Designing a minibinder against a recombinase zinc beta ribbon domain-containing protein

How does a small helical protein hold on to a surface where oily side chains and charges lie side by side? Covering the nonpolar groups is generally rewarded, but each polar group that loses its water needs a new partner. That is the problem posed by a largely helical site on our target, a recombinase zinc beta ribbon domain-containing protein.

Here is the target sequence: MNCKCKVCKKKLNTKDAYKVEHITSGGNKQNRYYCNEQEYRKEQQDIYFWKQCQLGIDYIMGYTVISNQKNKMLQEIIKNGYTREELYDCMLEKKDEIIELLNYRKDIEEEYPKLCYVFTILKGCIRDITIRNKQIKDEKENEKIYKESEKYYEVITPKKVLTNKRKSLFEKIKEVD

And here is our starting binder, 63 residues long: MSKLEKRFEINDEFMKDSMKADKEKEKNLKKSKDPEKVQQEYLKEMARLQEKYLRKLRELAAQ

Two binder helices face the site. Helix 1 runs along the target from Glu97, Leu101, Tyr104 and Arg105 to Tyr117, Thr120 and Lys123. Helix 2 meets the target's loop residue Asn80 and the stretch from Lys123 to Asp128.

Every structure and binding change here is computed, not measured. We build each variant from the best design so far, which we call the reference, and compare the two.

1. Y53L is predicted to be very unfavorable for binding. In the starting design, Tyr53 on binder helix 2 rests against the target's Gly124. Glycine has no side chain, so it leaves a flat patch of helix that an aromatic ring can cover. A shorter, branched leucine may cover it poorly, though the variant cannot be placed reliably enough for us to check. We keep the starting design.

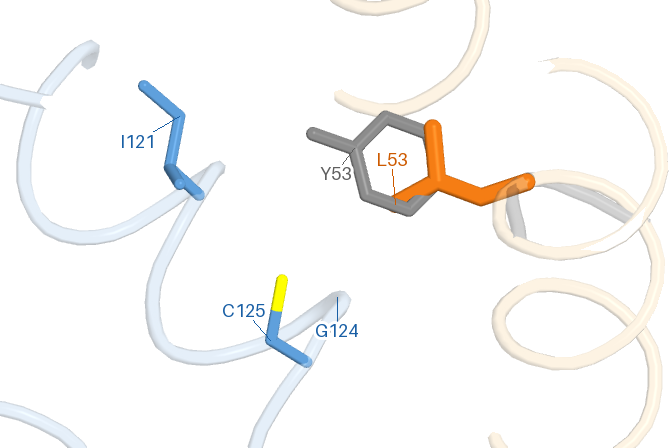
Y53L, overlaid on the reference pose near target Ile121, Gly124 and Cys125, with the old side chain gray, the new one orange and target residues blue. Dashes in these pictures mark polar contacts in a single prediction; the text counts only contacts that most of the models share.

2. Relative to the reference, Q50H with L54Q makes the modelled interaction much weaker. On helix 2, Gln50 hydrogen-bonds to the backbone of target Lys123 and lies against Gly124 and Arg127, while the binder's Leu54 touches target Cys125 and Asp128. A histidine ring may not reproduce the reach of the glutamine amide. With both positions mutated and no dependable bound structure, however, we cannot divide the blame.

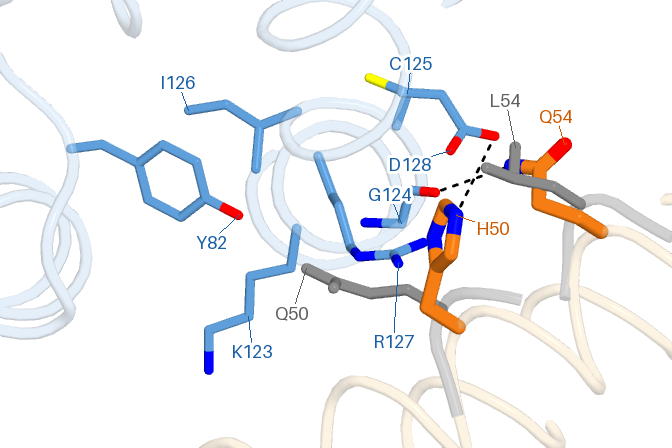
Q50H and L54Q beside target Tyr82 and the stretch from Lys123 to Asp128.

3. With L43Q, the binder is expected to bind far more tightly. Leu43, on helix 2, simply leans on the target's Asn80, whereas glutamine makes a hydrogen bond to that residue's backbone. Other binder residues join in: Lys25 now hydrogen-bonds to Asn80, and Tyr42 packs against it. Loops often leave backbone groups unpaired, which may be why an amide suits this spot better than a hydrocarbon. This variant becomes our reference.

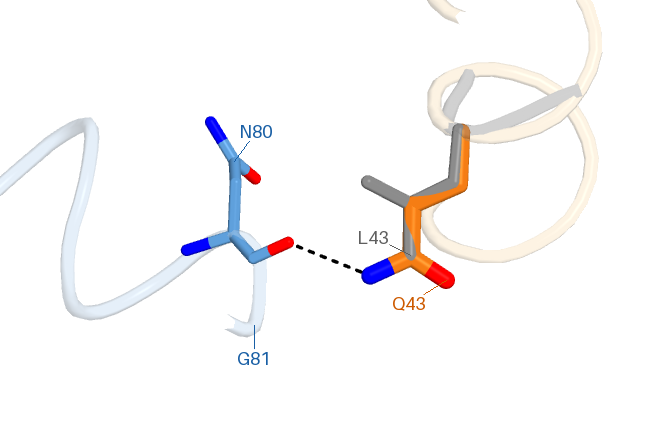
L43Q next to the target's Asn80 and Gly81.

4. Compared with this new reference, the F8E variant is predicted to bind much worse. Phe8, on helix 1, sits among the target's Leu101, Tyr104, Arg105 and Tyr117. Glutamate forms a salt bridge with Arg105 and a hydrogen bond to Tyr117, but gives up Leu101 and Tyr104. Apparently the new polar bonds do not repay the lost packing and the cost of taking a carboxylate out of water. We set it aside.

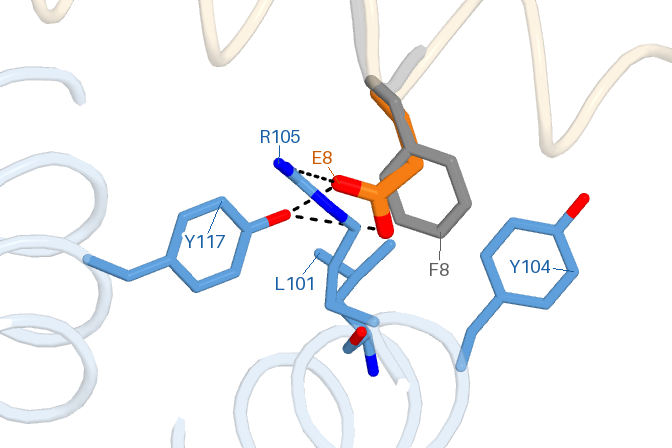
F8E among target Leu101, Tyr104, Arg105 and Tyr117.

5. If the binder takes on L4I and F14L, its engagement with the target is expected to be severely impaired. Both lie on helix 1, where Leu4 touches target Tyr104 and Phe14 covers target Thr120, Lys123 and Gly124. The mutations keep both positions nonpolar, yet no convincing complex emerges. Shape seems to matter at one or both, and we retain neither mutation.

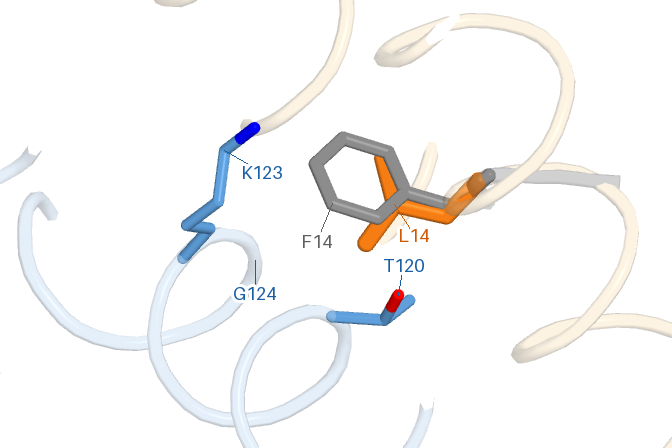
F14L, superimposed on the reference pose, with target Thr120, Lys123 and Gly124.

6. F14N, on its own, is computed to be strongly unfavorable for binding. Here we isolate the binder's ring over target Thr120, Lys123 and Gly124. With a small polar amide in its place, the binder has no well-defined position on the target. A reasonable inference is that this shallow patch needs a broad nonpolar face, and Phe14 stays.

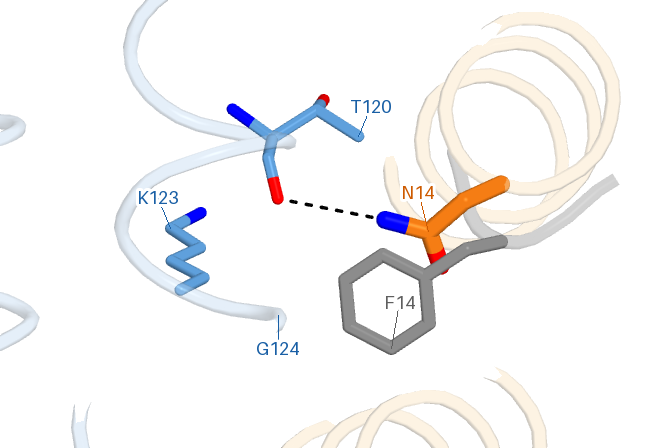
F14N facing the target's Thr120, Lys123 and Gly124.

7. Together, F14R and Q43R make the predicted interaction far weaker than the reference's. The binder gives up both the ring over target Gly124 and the amide bonded to the backbone of target Asn80. Arginine at 14 would also bring positive charge near the target's Lys123. Any of these could hurt, but the bound arrangement is too uncertain to tell us which does.

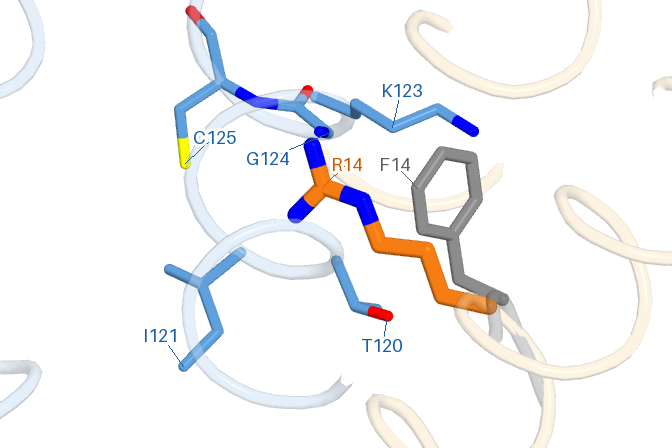
F14R, placed on the reference pose, near target Thr120, Ile121 and Lys123 to Cys125.

8. With K25Y and Q50W, we expect the binder to hold much less tightly. In the reference, Lys25 on helix 1 hydrogen-bonds to target Asn80, and Gln50 to the backbone of target Lys123. Bulky aromatics may be unable to preserve those bonds, although the variant's own contacts cannot be trusted. The reference stands.

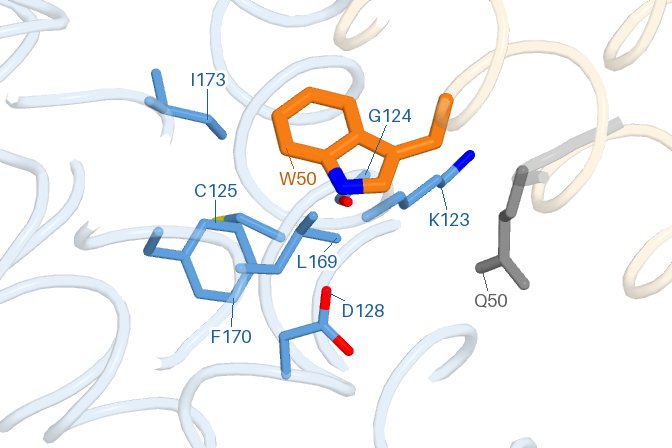
Q50W with target Lys123, Gly124, Cys125 and Asp128, along with Leu169, Phe170 and Ile173.

9. The variant carrying R7I and Q50N probably binds far worse than the reference, according to the prediction. Arg7, on helix 1, forms a salt bridge with target Glu97 and lies along Leu101, and isoleucine cannot supply that charge. Asparagine at binder position 50 keeps the amide but is one carbon shorter, so it may fall short of the target backbone. Without a reliable complex, both explanations remain open.

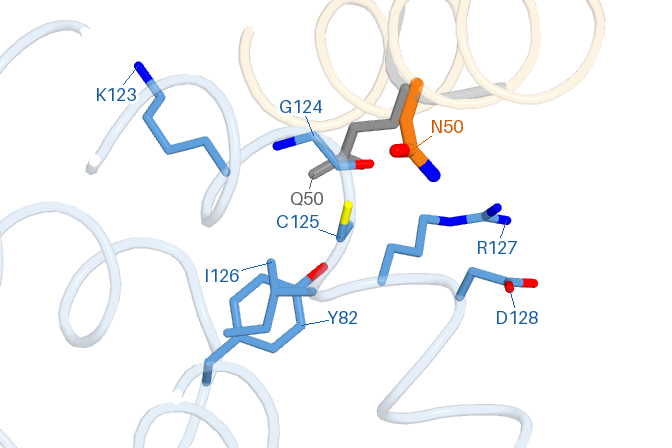
Q50N, overlaid on the reference pose, with target Tyr82 and Lys123 through Asp128.

10. If we introduce E5Q, F8V and L54S, predicted engagement is enhanced. On helix 1, Glu5 has no lasting partner, whereas Gln5 hydrogen-bonds to target Tyr104 and packs against it. Val8 keeps the contacts with target Tyr104 and Arg105 but loses Leu101 and Tyr117. On helix 2, Leu54 only rests against target Asp128, while Ser54 offers it a hydrogen bond. Elsewhere, the binder's Leu4 gains target Glu100 and Leu101, its Met15 gains Cys116, and its Lys25 loses the bond to Asn80. Better polar pairing plausibly helps, but no single mutation can claim the credit. All three enter the reference.

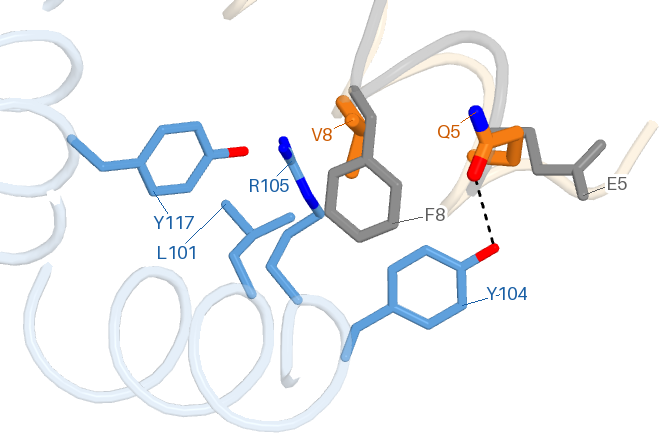
F8V and E5Q beside target Leu101, Tyr104, Arg105 and Tyr117.

11. The combination of L4K, V8A and Q50Y is highly unfavorable for predicted binding. Leu4 now lies against target Glu100, Leu101 and Tyr104, and Val8 against target Tyr104 and Arg105. Lysine and alanine would probably erode that nonpolar packing, while tyrosine replaces the amide bonded to the target's Lys123 backbone. No clear binding mode results, and we discard the set.

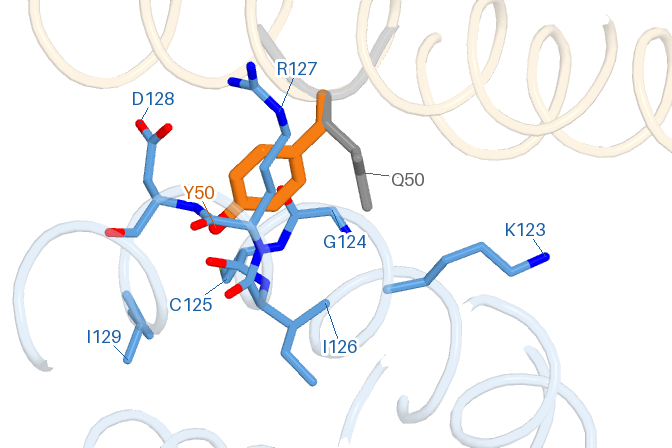
Q50Y, superimposed on the reference pose, along target Lys123 through Ile129.

12. Relative to the reference, L4R, Q5E and Q50W make the computed interaction much weaker. The binder also sits differently. Its residues 4 and 5 leave target Tyr104, with Arg4 just grazing target Arg41 and Glu5 finding no consistent partner. Trp50 abandons target Lys123, hydrogen-bonds to the target's Gln52 and nestles among residues including Leu55, Tyr59 and Tyr88. Notice that one side chain can look well accommodated while the design as a whole fares badly.

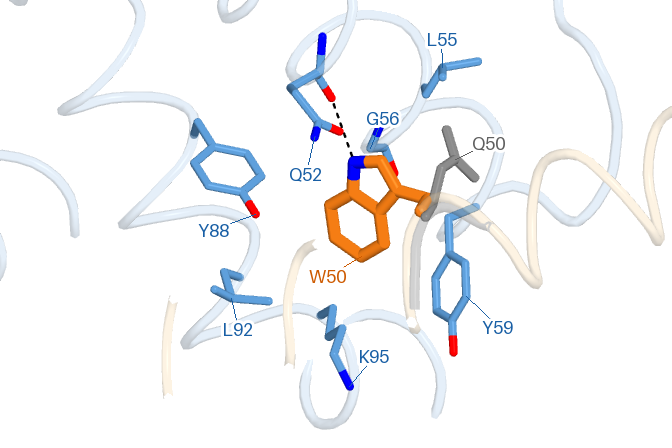
Q50W, with the old binder laid onto the new pose, among target Gln52, Leu55, Tyr59, Tyr88 and Leu92.

13. With L4M, S18Q and K25I, all on helix 1, the binder is expected to bind far less tightly. Met4 keeps leucine's contacts with target Glu100, Leu101 and Tyr104. Ser18 hydrogen-bonds to target Lys123, whereas Gln18 merely lies against it. Lys25 only brushes target Asn80, and Ile25 makes no persistent contact. The lost hydrogen bond may contribute, but these modest differences do not readily explain so large a drop.

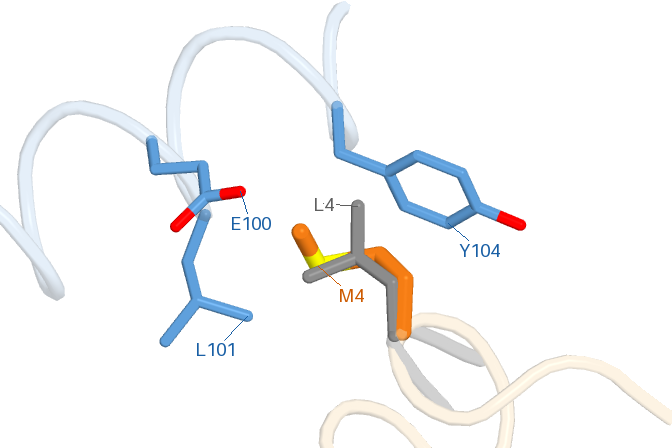
L4M against the target's Glu100, Leu101 and Tyr104.

14. Set against the same reference, L4E with K25Q is predicted to bind much worse. Binder residue 25 skims target Asn80 both before and after. Glu4 still touches target Tyr104 but loses Glu100 and Leu101. Suspicion therefore falls on position 4, where a carboxylate could be repelled by Glu100, though this pair of mutations does not prove it.

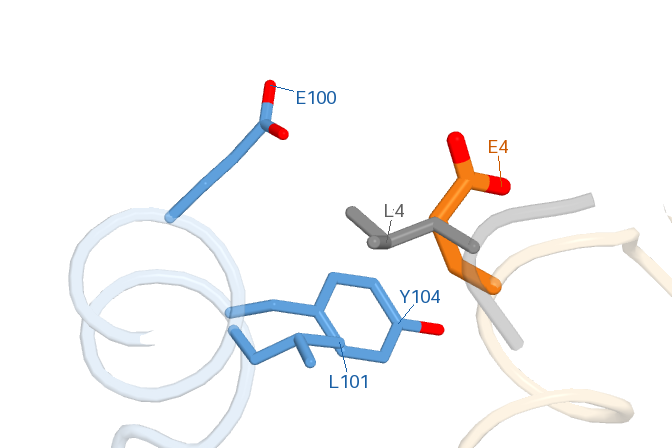
L4E near target Glu100, Leu101 and Tyr104.

15. If the binder takes on Q5E, Q50H and S54Q, its modelled engagement is greatly impaired. The original side chains hydrogen-bond to the target at Tyr104, the Lys123 backbone and Asp128, respectively. Changes in charge, shape and length could disturb each bond, but we have no trustworthy placement to examine. The reference is unchanged.

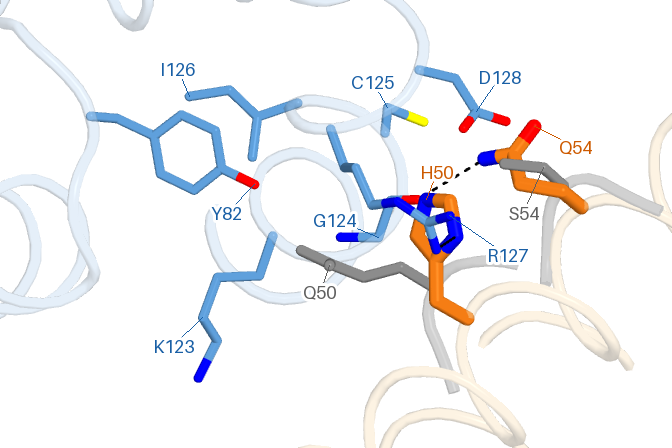
Q50H and S54Q with target Tyr82 and the segment from Lys123 to Asp128.

16. V8I, D12S and F14M together are predicted to be very unfavorable for binding. Isoleucine adds a little bulk beside target Tyr104 and Arg105. Serine cannot keep the salt bridge from binder Asp12 to target Arg105, and methionine replaces the ring over target Gly124 with a flexible chain. The last two look costlier, but the complex is poorly defined and we cannot separate them.

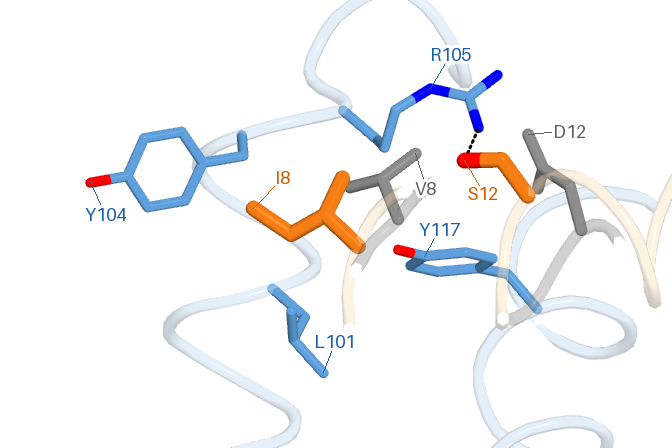
V8I and D12S alongside target Leu101, Tyr104, Arg105 and Tyr117.

17. Relative to the reference, N11D and E51D make the predicted interaction stronger. On helix 1, Asp11 keeps asparagine's hydrogen bond and packing with target Tyr117 and adds contact with Ile121. On helix 2, Glu51 scarcely meets target Arg127, whereas Asp51 forms a salt bridge with it, albeit close to the like charge of target Asp128. The binder's Leu4 loses target Glu100 and Leu101, and its Met15 loses Cys116. The gains apparently outweigh these costs, and we keep both mutations without knowing which matters more.

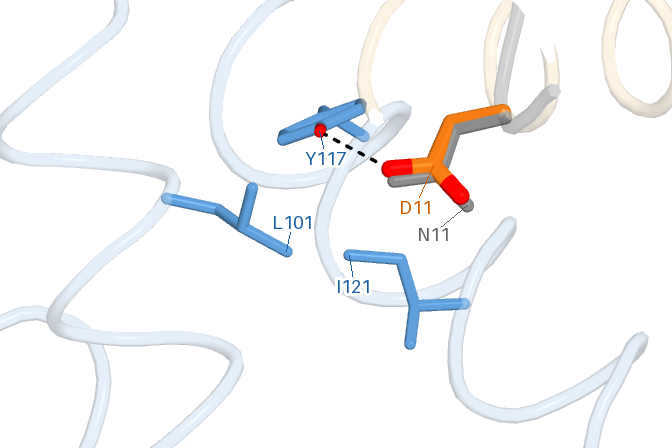
N11D with the target's Leu101, Tyr117 and Ile121.

Variant 17 is our best design overall. It carries E5Q, F8V, N11D, L43Q, E51D and L54S, has a confidently modelled interface, and is predicted to bind far better than the start.

Its sequence is: MSKLQKRVEIDDEFMKDSMKADKEKEKNLKKSKDPEKVQQEYQKEMARLQDKYSRKLRELAAQ

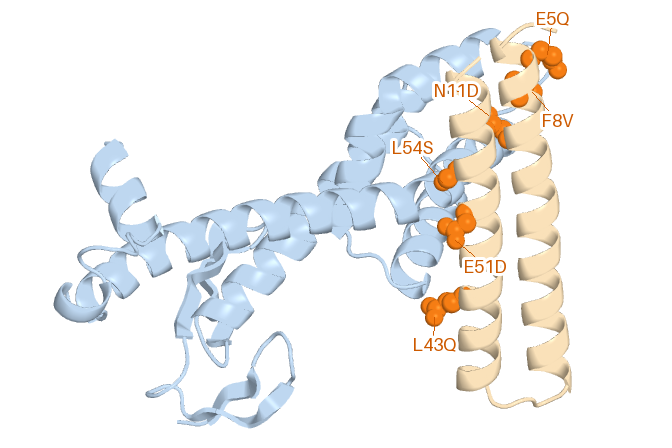
The whole final complex, with the target pale blue, the binder pale orange and side chains that differ from the start as orange spheres.

So what does this target want from a binder? The predictions favor aromatic rings at binder positions 14 and 53, over the target's Gly124, and single mutations support both. Near target Tyr104 they favor nonpolar side chains, leucine at 4 and valine or phenylalanine at 8.

Around that packing, they favor polar groups with well-placed partners. The clearest case is glutamine at 43, bonded to the backbone of target Asn80. Glutamine at 50 likewise reaches the Lys123 backbone, and every variant replacing it fares far worse, though always with other mutations present. Supported as groups are the binder's Gln5 and Ser54, facing target Tyr104 and Asp128, and its Asp11 and Asp51, facing target Tyr117 and Arg127. The final model also pairs the binder's Arg7, Asp12, Asp22 and Arg58 with the target's Glu97, Arg105, Lys123 and Asp128, respectively.

The predictions argue against removing either ring over Gly124, against glutamate at 8 and, less directly, against a charge at 4 or any replacement of Gln50. They favor adding a hydrogen bond or salt bridge where the nonpolar contact nearby is largely preserved.